Side-chain swaps in a minibinder against an M23 peptidase domain protein

The target is a peptidase M23 domain-containing protein from Acetobacteraceae, and the sequence used here may be a single domain of it.

Target sequence: MPVAGRLTRDFGDAAAGGPARGLTYAAPPGARVVSPCGGRAVFSGPFRSYGLLLIVDCGNGYHFVLAGLERLDAEAGSRLLAGEPVGVLGGGDSGEGGRASLYVELRRNGQAVDPKGWFRARS

Starting design, a minibinder of 67 residues: HLSEEERKEARRERNRRSQAWIRVILREMWLDRLAEAGSGEEVRKDTESIEAALKQIDSVYAALNAQ

This is the structural model for those sequences.
Amino acid sequence: MPVAGRLTRDFGDAAAGGPARGLTYAAPPGARVVSPCGGRAVFSGPFRSYGLLLIVDCGNGYHFVLAGLERLDAEAGSRLLAGEPVGVLGGGDSGEGGRASLYVELRRNGQAVDPKGWFRARS
Amino acid sequence: HLSEEERKEARRERNRRSQAWIRVILREMWLDRLAEAGSGEEVRKDTESIEAALKQIDSVYAALNAQ
């Protein structure tokens, strides 16, 4: 898992704009975020109200999207190992009492799939 | 058994597919947030944000494909 946190929205849960295309985790402010795959950071920077966004090309048509970071430690174009620290969450994003939120999306050939399948295959 | 040039072209093709999917992913995420925008100023900033992100993606893949 890319963060030590509590799942607050599951893949396919009802959301504005249709079923959720990813997972949302709540975690303490400053929680460490790690890359869920080995691959290459192909986008690293701010993106709208998503906060800081990281996209990792995991190979074989897979891409992970991590959104809601306060600080990114991975630069666009750099190689990443699975489990490598890539940043931290901030505060005040969601949840009560200053809990932070991480959005996680997995795409297979551009189509959103349940990231939990990836996590089970790796552990 | 692929030649060196065939291996390089296969890698470039994989990079082009990946780039295309990332652009789709970003556009879908942008559209989700655009529906939430409440003002013309927010819409304009949204558009500038996606254009900047697509530019970064294209630059990364241009560098990878030059290798």
């Amino acid at each position: 898992m890319p963060v030590a946190g509590r799942l607050t929205r599951d893949f396919g849960d009802a959301a504005a704009g249709g079923p959720a295309r990813g997972l949302t985790y709540a975690a303490p402010p400053g929680a460490r975020v790690v890359s869920p795959c080995g691959g290459r950071a192909v986008f690293s920077g701010p993106f709208r109200s998503y906060g800081l966004l990281l996209i990792v090309d995991c190979g074989n048509g897979y891409h992970f999207v991590l959104a809601g970071l306060e600080r990114l430690d991975a630069e666009a174009g750099s190689r990443l190992l699975a489990g490598e620290p890539v940043g931290v969450l901030g505060g005040g994003d969601s949840g009560e009492g200053g809990r932070a939120s991480l959005y996680v999306e997995l795409r297979r050939n551009g189509q959103a799939v349940d990231p939990k399948g990836w996590f089970r295959a790796r552990s | 058994h692929l030649s060196e040039e065939e291996r390089k072209e296969a890698r470039r093709e994989r990079n082009r597919r990946s780039q295309a999917w990332i652009r789709v992913i970003l556009r879908e995420m942008w559209l989700d947030r655009l529906a939430e925008a409440g003002s013309g100023e927010e819409v304009r900033k949204d558009t500038e944000s996606i254009e900047a992100a697509l530019k970064q993606i294209d630059s990364v893949y241009a560098a990878l494909n030059a290798q």

Every structure and every effect on binding described here is predicted by computation, not measured.

The starting design lays two helices across the target's strands and neighbouring loops. On helix 1, Ser18 hydrogen-bonds to target Asp57 and His63, while Trp21, Ile22 and Ile25 gather around that histidine. Binder Leu26 and Met29 cover a nonpolar stretch formed by target Phe47, Tyr50, Ile55 and Val65. Binder Glu28 and Asp32 form salt bridges with target Arg107 and Arg21, respectively.

Helix 2 runs back alongside. Its Asp46 and Ser49 meet target Arg48, its Ile50 and Ala53 rest on target Phe47, and its later turns cover target Phe43 and Val42. Each variant is made from the running best and compared with it, beginning with this design.

Variant 1. Swapping tyrosine 61 to phenylalanine, late in the binder's helix 2, leaves predicted binding unchanged. Both rings lie against target Val42, but phenylalanine lacks the hydroxyl that hydrogen-bonds to target Asp57. That bond therefore seems to add little, as often happens when water can satisfy the same polar groups. The starting design remains the running best.

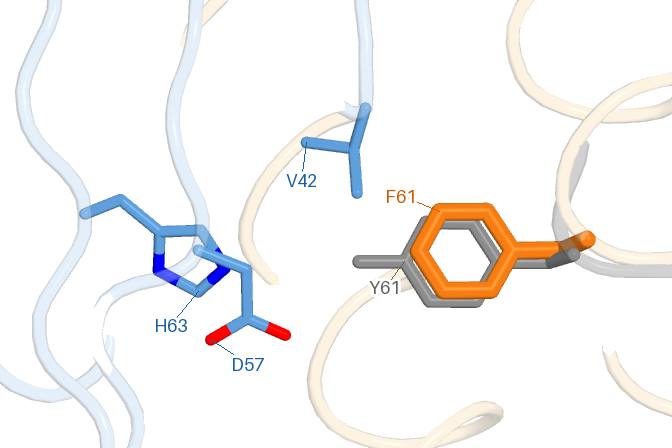
Tyrosine 61 to phenylalanine, with the old side chain in gray, the new one in orange, and target Val42, Asp57 and His63 in blue. Throughout, dashed lines are the polar contacts of just the one model drawn; some don't hold up in repeat predictions, and the text doesn't count them.

Variant 2. On helix 1, tryptophan 30 to tyrosine is predicted to be neutral. Either ring only grazes target Phe47, which suggests that the position lies too far toward the rim for the choice between them to matter. Tryptophan stays.

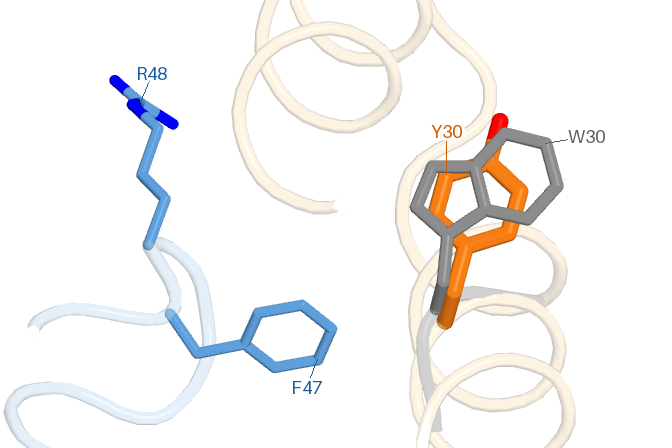
Tryptophan 30 to tyrosine, shown with target Phe47 and Arg48.

Variant 3. Two helix 1 swaps, isoleucine 22 to valine and valine 24 to glutamine, are together predicted to strengthen binding. Val22 is one carbon smaller than isoleucine but keeps the same target partners, Val42, Ile55 and His63. Gln24 hydrogen-bonds to the backbone of target Gly110, where valine has no lasting contact, and binder Trp21 gains a bond to the backbone of target Asn109. The gain could reflect an easier fit at 22 or the replacement of a poor helix former at 24, and neither swap can be credited alone. Both enter the running best.

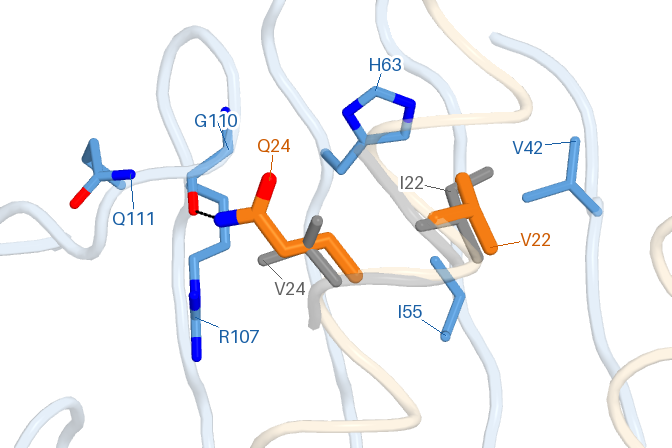
Isoleucine 22 to valine and valine 24 to glutamine, with target Val42, Ile55, His63 and Gly110.

Variant 4. Changing methionine 29 to tyrosine in helix 1 gives a design that ranks about the same. Methionine nestles against target Tyr50, Leu53 and Val65, and its backbone hydrogen-bonds to that tyrosine. The new ring keeps only Val65 of these, but touches and hydrogen-bonds to target Glu105. Binder Ile25 also parts from target His63. The new polar contact may roughly offset the lost packing, and the swap is not kept.

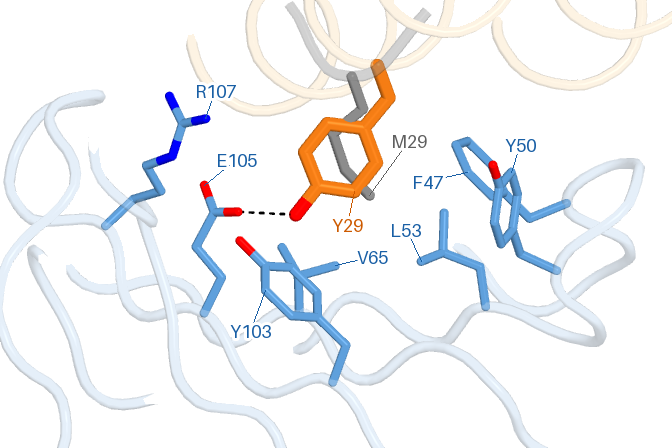
Methionine 29 to tyrosine, among target Tyr50, Leu53, Val65 and Glu105.

Variant 5. With glutamine 24 to leucine, on helix 1, predicted binding is unchanged. Leucine cannot make the side-chain bond to the backbone of target Gly110 and merely brushes it. Binder Trp21 also loses its bond to target Asn109 and its contact with target Gly61. The loop hydrogen bonds that appear in variant 3 thus look dispensable, a warning against crediting a gain to the most visible new contact. Gln24 is retained.

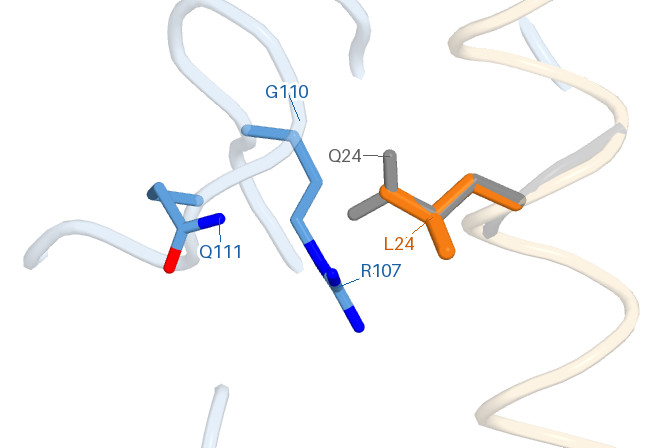
Glutamine 24 to leucine, beside target Arg107, Gly110 and Gln111.

Variant 6. In helix 2, isoleucine 50 to phenylalanine brings a large predicted gain. Both side chains press against target Phe47, and binder Ser49 now picks up packing against target Arg48. Since the partner at position 50 is the same, the likely difference is the quality of the fit: a broad aromatic ring can cover more of another ring than a branched aliphatic chain can. This variant becomes the running best.

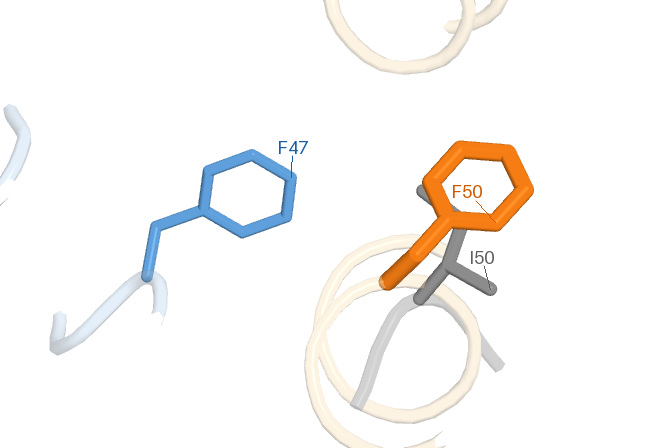
Isoleucine 50 to phenylalanine, next to target Phe47.

Variant 7. Pairing arginine 33 to lysine with glutamate 36 to asparagine, toward the end of helix 1, is predicted to be neutral. Lysine keeps the positive charge and lies against target Ser49 and Tyr50 as arginine does. Glu36 only skims target Ala16, and asparagine has no persistent partner. A conservative swap and a peripheral one appear to leave the interface much as it is, and neither is carried forward.

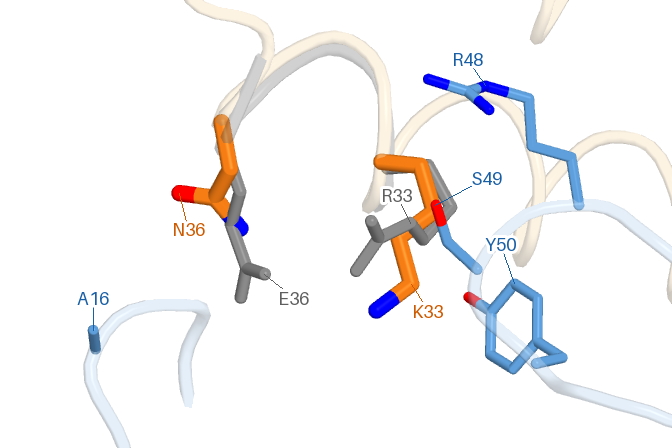
Arginine 33 to lysine and glutamate 36 to asparagine, with target Ala16, Arg48, Ser49 and Tyr50.

Variant 8. The helix 2 swap of lysine 45 to valine is predicted to weaken binding. Both residues touch target Arg48, so the contacts alone do not explain the loss. One possibility is that valine, short and branched close to the backbone, suits this helical site less well than a long, flexible chain with a polar tip. Lys45 stays.

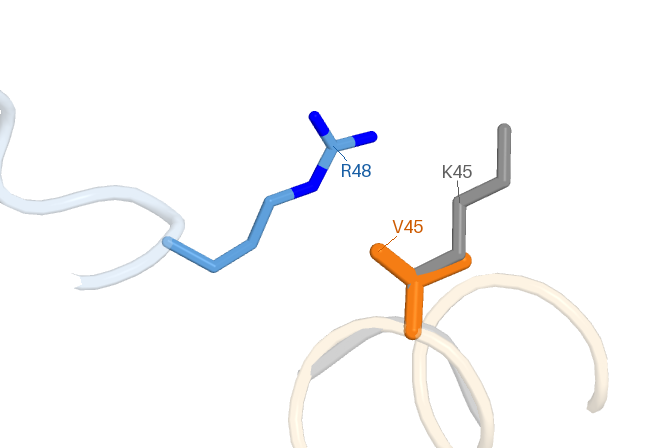
Lysine 45 to valine, alongside target Arg48.

Variant 9. A design combining serine 18 to methionine on helix 1 with isoleucine 57 to valine on helix 2 ranks worse. Methionine gives up serine's hydrogen bonds to target Asp57 and His63, and instead spreads over those residues and target Gly59 and Gly61. Binder Val57 still meets target Phe43, and binder Val60 gains contact with target Gly77. Covering polar groups without bonding to them may be costly, as may thinner packing on Phe43, but the two effects cannot be separated. Both swaps are dropped.

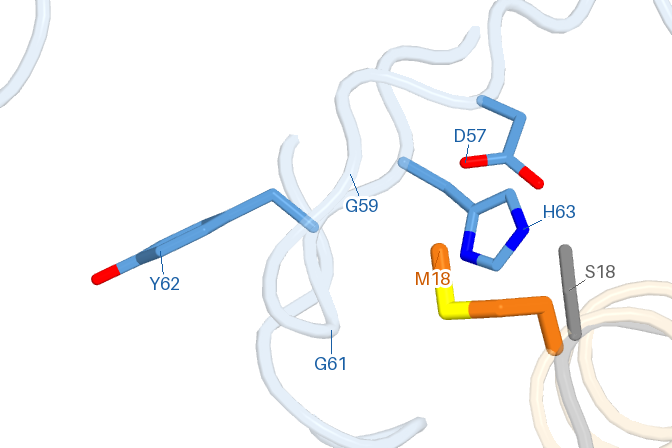
Serine 18 to methionine, with target Asp57, Gly59, Gly61 and His63.

Variant 10. Trimming isoleucine 25 to valine in helix 1 produces neither a predicted gain nor a loss. The shorter side chain still reaches target Arg107 but no longer touches target His63. That contact may be expendable because other binder residues also surround the histidine. The running best keeps Ile25.

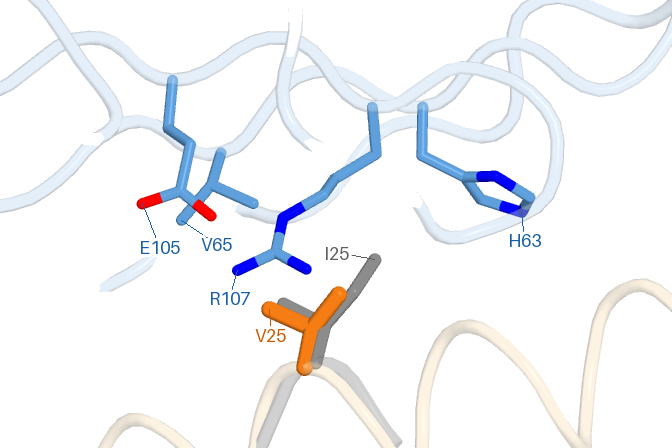
Isoleucine 25 to valine, near target His63, Val65, Glu105 and Arg107.

Variant 11. Glutamate 28 to aspartate, also on helix 1, ranks level with the running best. The salt bridge to target Arg107 survives the shortening, although binder Gln24 loses its bond to the backbone of target Gly110. The flexible arginine can probably accommodate either acid. The swap is not adopted.

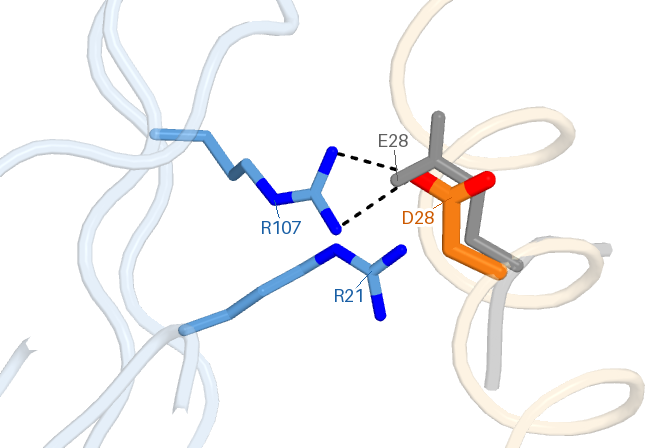
Glutamate 28 to aspartate, with target Arg21 and Arg107.

Variant 12. When helix 1 takes the swap of arginine 33 to methionine, predicted binding is improved. Arginine lies against target Ser49 and Tyr50, whereas methionine reaches target Phe47, Arg48 and Tyr50. An uncharged, flexible chain plausibly suits these aromatic rings, and it also removes a positive charge near Arg48. Elsewhere, binder Val60 gains contact with target Gly77, while hydrogen bonds disappear between binder Met29 and target Tyr50 and between binder Ser49 and target Arg48. Met33 joins the running best.

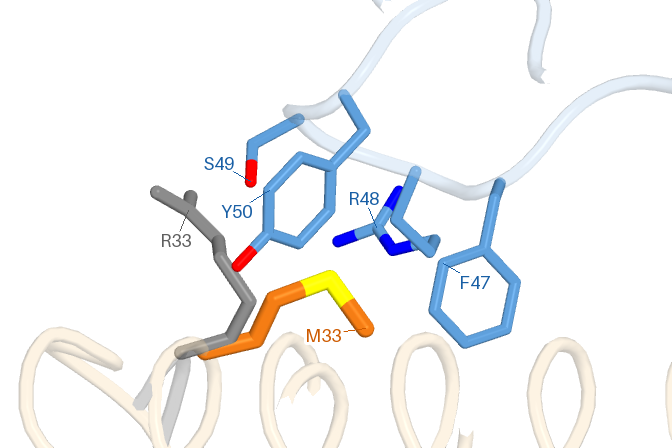
Arginine 33 to methionine, among target Phe47, Arg48, Ser49 and Tyr50.

Variant 13. Valine 22 to threonine, in helix 1, is predicted to be neutral. Valine contacts target Val42, Ile55 and His63. Threonine, similar in shape but carrying a hydroxyl, keeps Ile55 and hydrogen-bonds to His63. Binder Leu26 loses touch with target Ile55, while binder Ser49 gains target Phe47. The new interactions may compensate for the reduced nonpolar packing. Val22 remains.

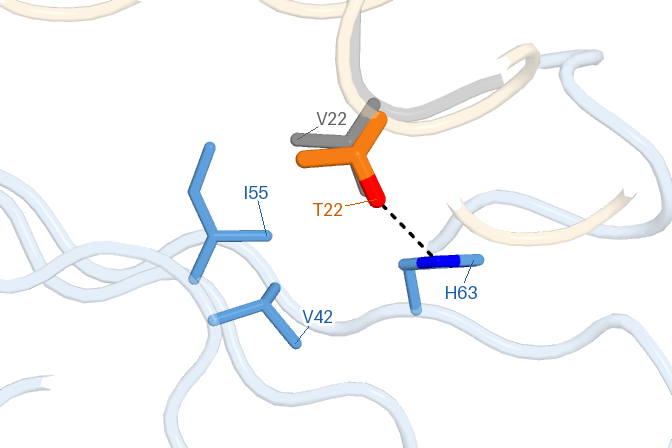
Valine 22 to threonine, with target Val42, Ile55 and His63.

Variant 14. Together, the helix 1 swaps serine 18 to arginine and methionine 33 to glutamine give a predicted loss. Arginine forfeits the bonds to target Asp57 and His63 and makes only glancing contact there. Glutamine keeps methionine's packing partners and adds hydrogen bonds to target Ser49, and binder Tyr61 bonds to target Asp57. Arginine may be too bulky for its site, or glutamine too polar for the aromatic patch, and this pair cannot tell us which. Neither is kept.

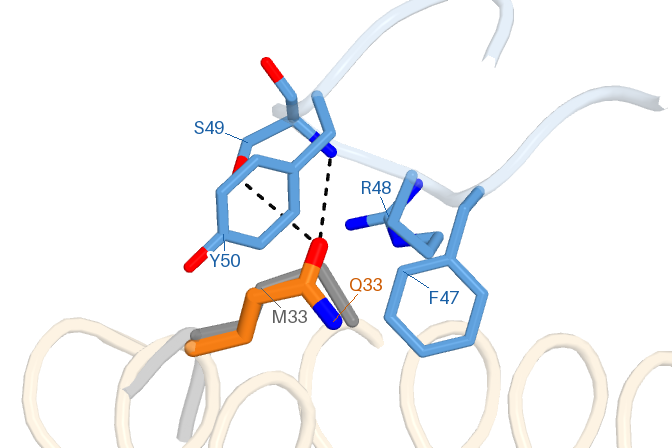
Methionine 33 to glutamine, beside target Phe47, Arg48, Ser49 and Tyr50.

Variant 15. Swapping lysine 45 to glutamine on helix 2 leaves predicted binding where it is. Glutamine lies along target Arg48 as lysine does and adds a hydrogen bond to it. Read beside variant 8, this suggests that the positive charge is unnecessary, and that valine's shape or lack of polarity is the likelier problem. Lysine is retained.

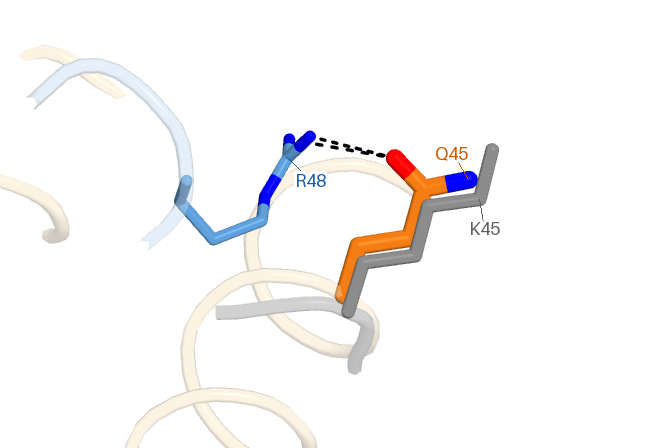
Lysine 45 to glutamine, next to target Arg48.

Variant 16. Serine 18 to asparagine on helix 1, combined with serine 49 to leucine on helix 2, is predicted to be deleterious. Asn18 touches and bonds to target His63 but lacks serine's bond to target Asp57. Leu49 extends beyond target Arg48 to Pro46 and Phe47. Binder Asp46 replaces Lys45 in packing against that arginine, and binder Asp32 and Tyr61 gain bonds to target Tyr50 and Asp57, respectively. Added contacts evidently need not mean a better fit, and the pair is set aside.

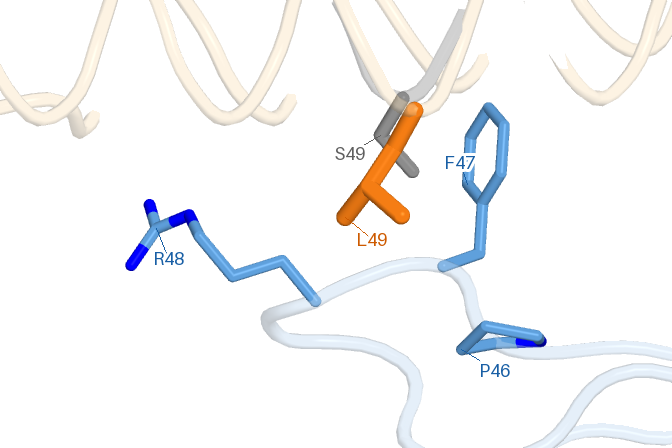
Serine 49 to leucine, with target Pro46, Phe47 and Arg48.

Variant 17. On its own, serine 18 to asparagine ranks about the same as the running best. Asparagine again gives up target Asp57 while resting against target His63 and bonding to it, so a small polar residue seems sufficient here. This points to Leu49 as the likely source of the loss in variant 16, perhaps through crowding near target Phe47 and Arg48. Ser18 stays.

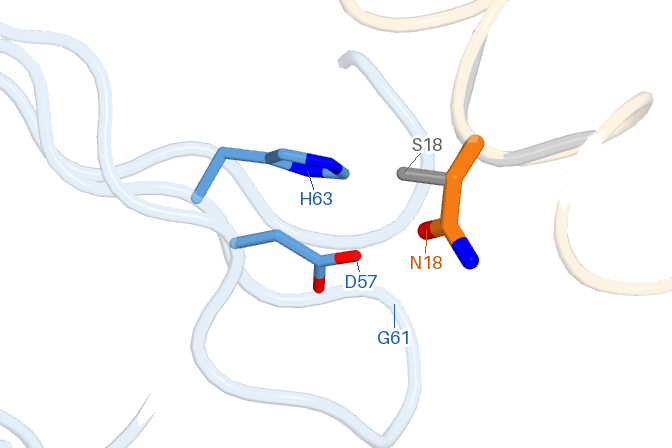
Serine 18 to asparagine, near target Asp57, Gly61 and His63.

Variant 18. Aspartate 46 to serine, on helix 2, is predicted to be neutral. The salt bridge to target Arg48 gives way to a faint contact, while binder Ser49 gains a hydrogen bond to that arginine's backbone. The new bond may compensate, or the bridge may be worth little in competition with water. The running best is unchanged.

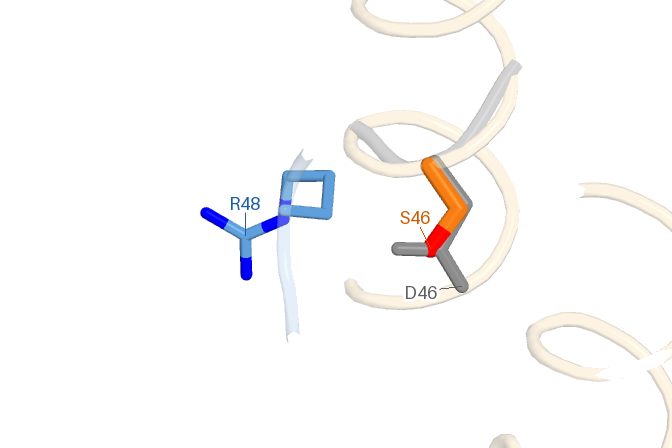
Aspartate 46 to serine, alongside target Arg48.

The best design overall is variant 12, which carries isoleucine 22 to valine, valine 24 to glutamine, arginine 33 to methionine and isoleucine 50 to phenylalanine. It ranks far better than the start, and its interface is predicted with confidence.

Final sequence: HLSEEERKEARRERNRRSQAWVRQILREMWLDMLAEAGSGEEVRKDTESFEAALKQIDSVYAALNAQ

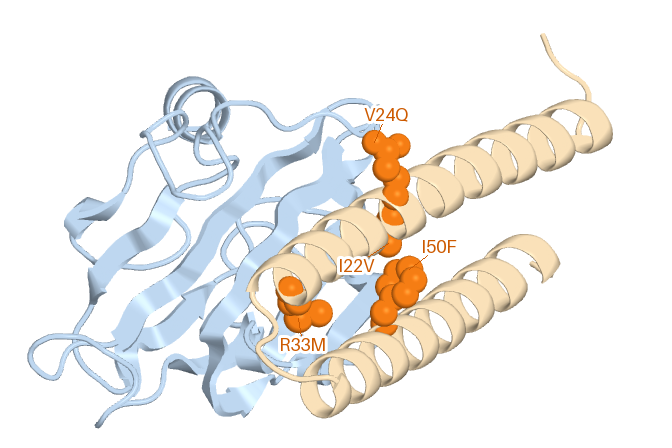
The whole final complex, with the target in pale blue, the binder in pale orange, and side chains that differ from the start as orange spheres.

Against this target, the predictions chiefly favor nonpolar cover for Phe47 and its neighbours, supplied by an aromatic ring at binder position 50 and methionine at 33. Binder Trp21, Val22, Ile25, Leu26, Met29, Ala53, Ile57 and Val60 continue the packing across the target's surface, although several are never varied. Val22 and Gln24 are favored as a pair, with no clear share for either.

Around this core, the predictions favor a small polar residue at binder position 18 that can bond to target His63, and a long polar chain at 45. Either acid serves at 28 opposite target Arg107, while the hydroxyl of binder Tyr61 and the charge of binder Asp46 appear optional. They argue against valine at 45, probably against leucine at 49, and tentatively against bulky residues at 18, which occur only in paired swaps. Extra hydrogen bonds alone bring no reliable predicted gain, so the fit around target Phe47 deserves attention first.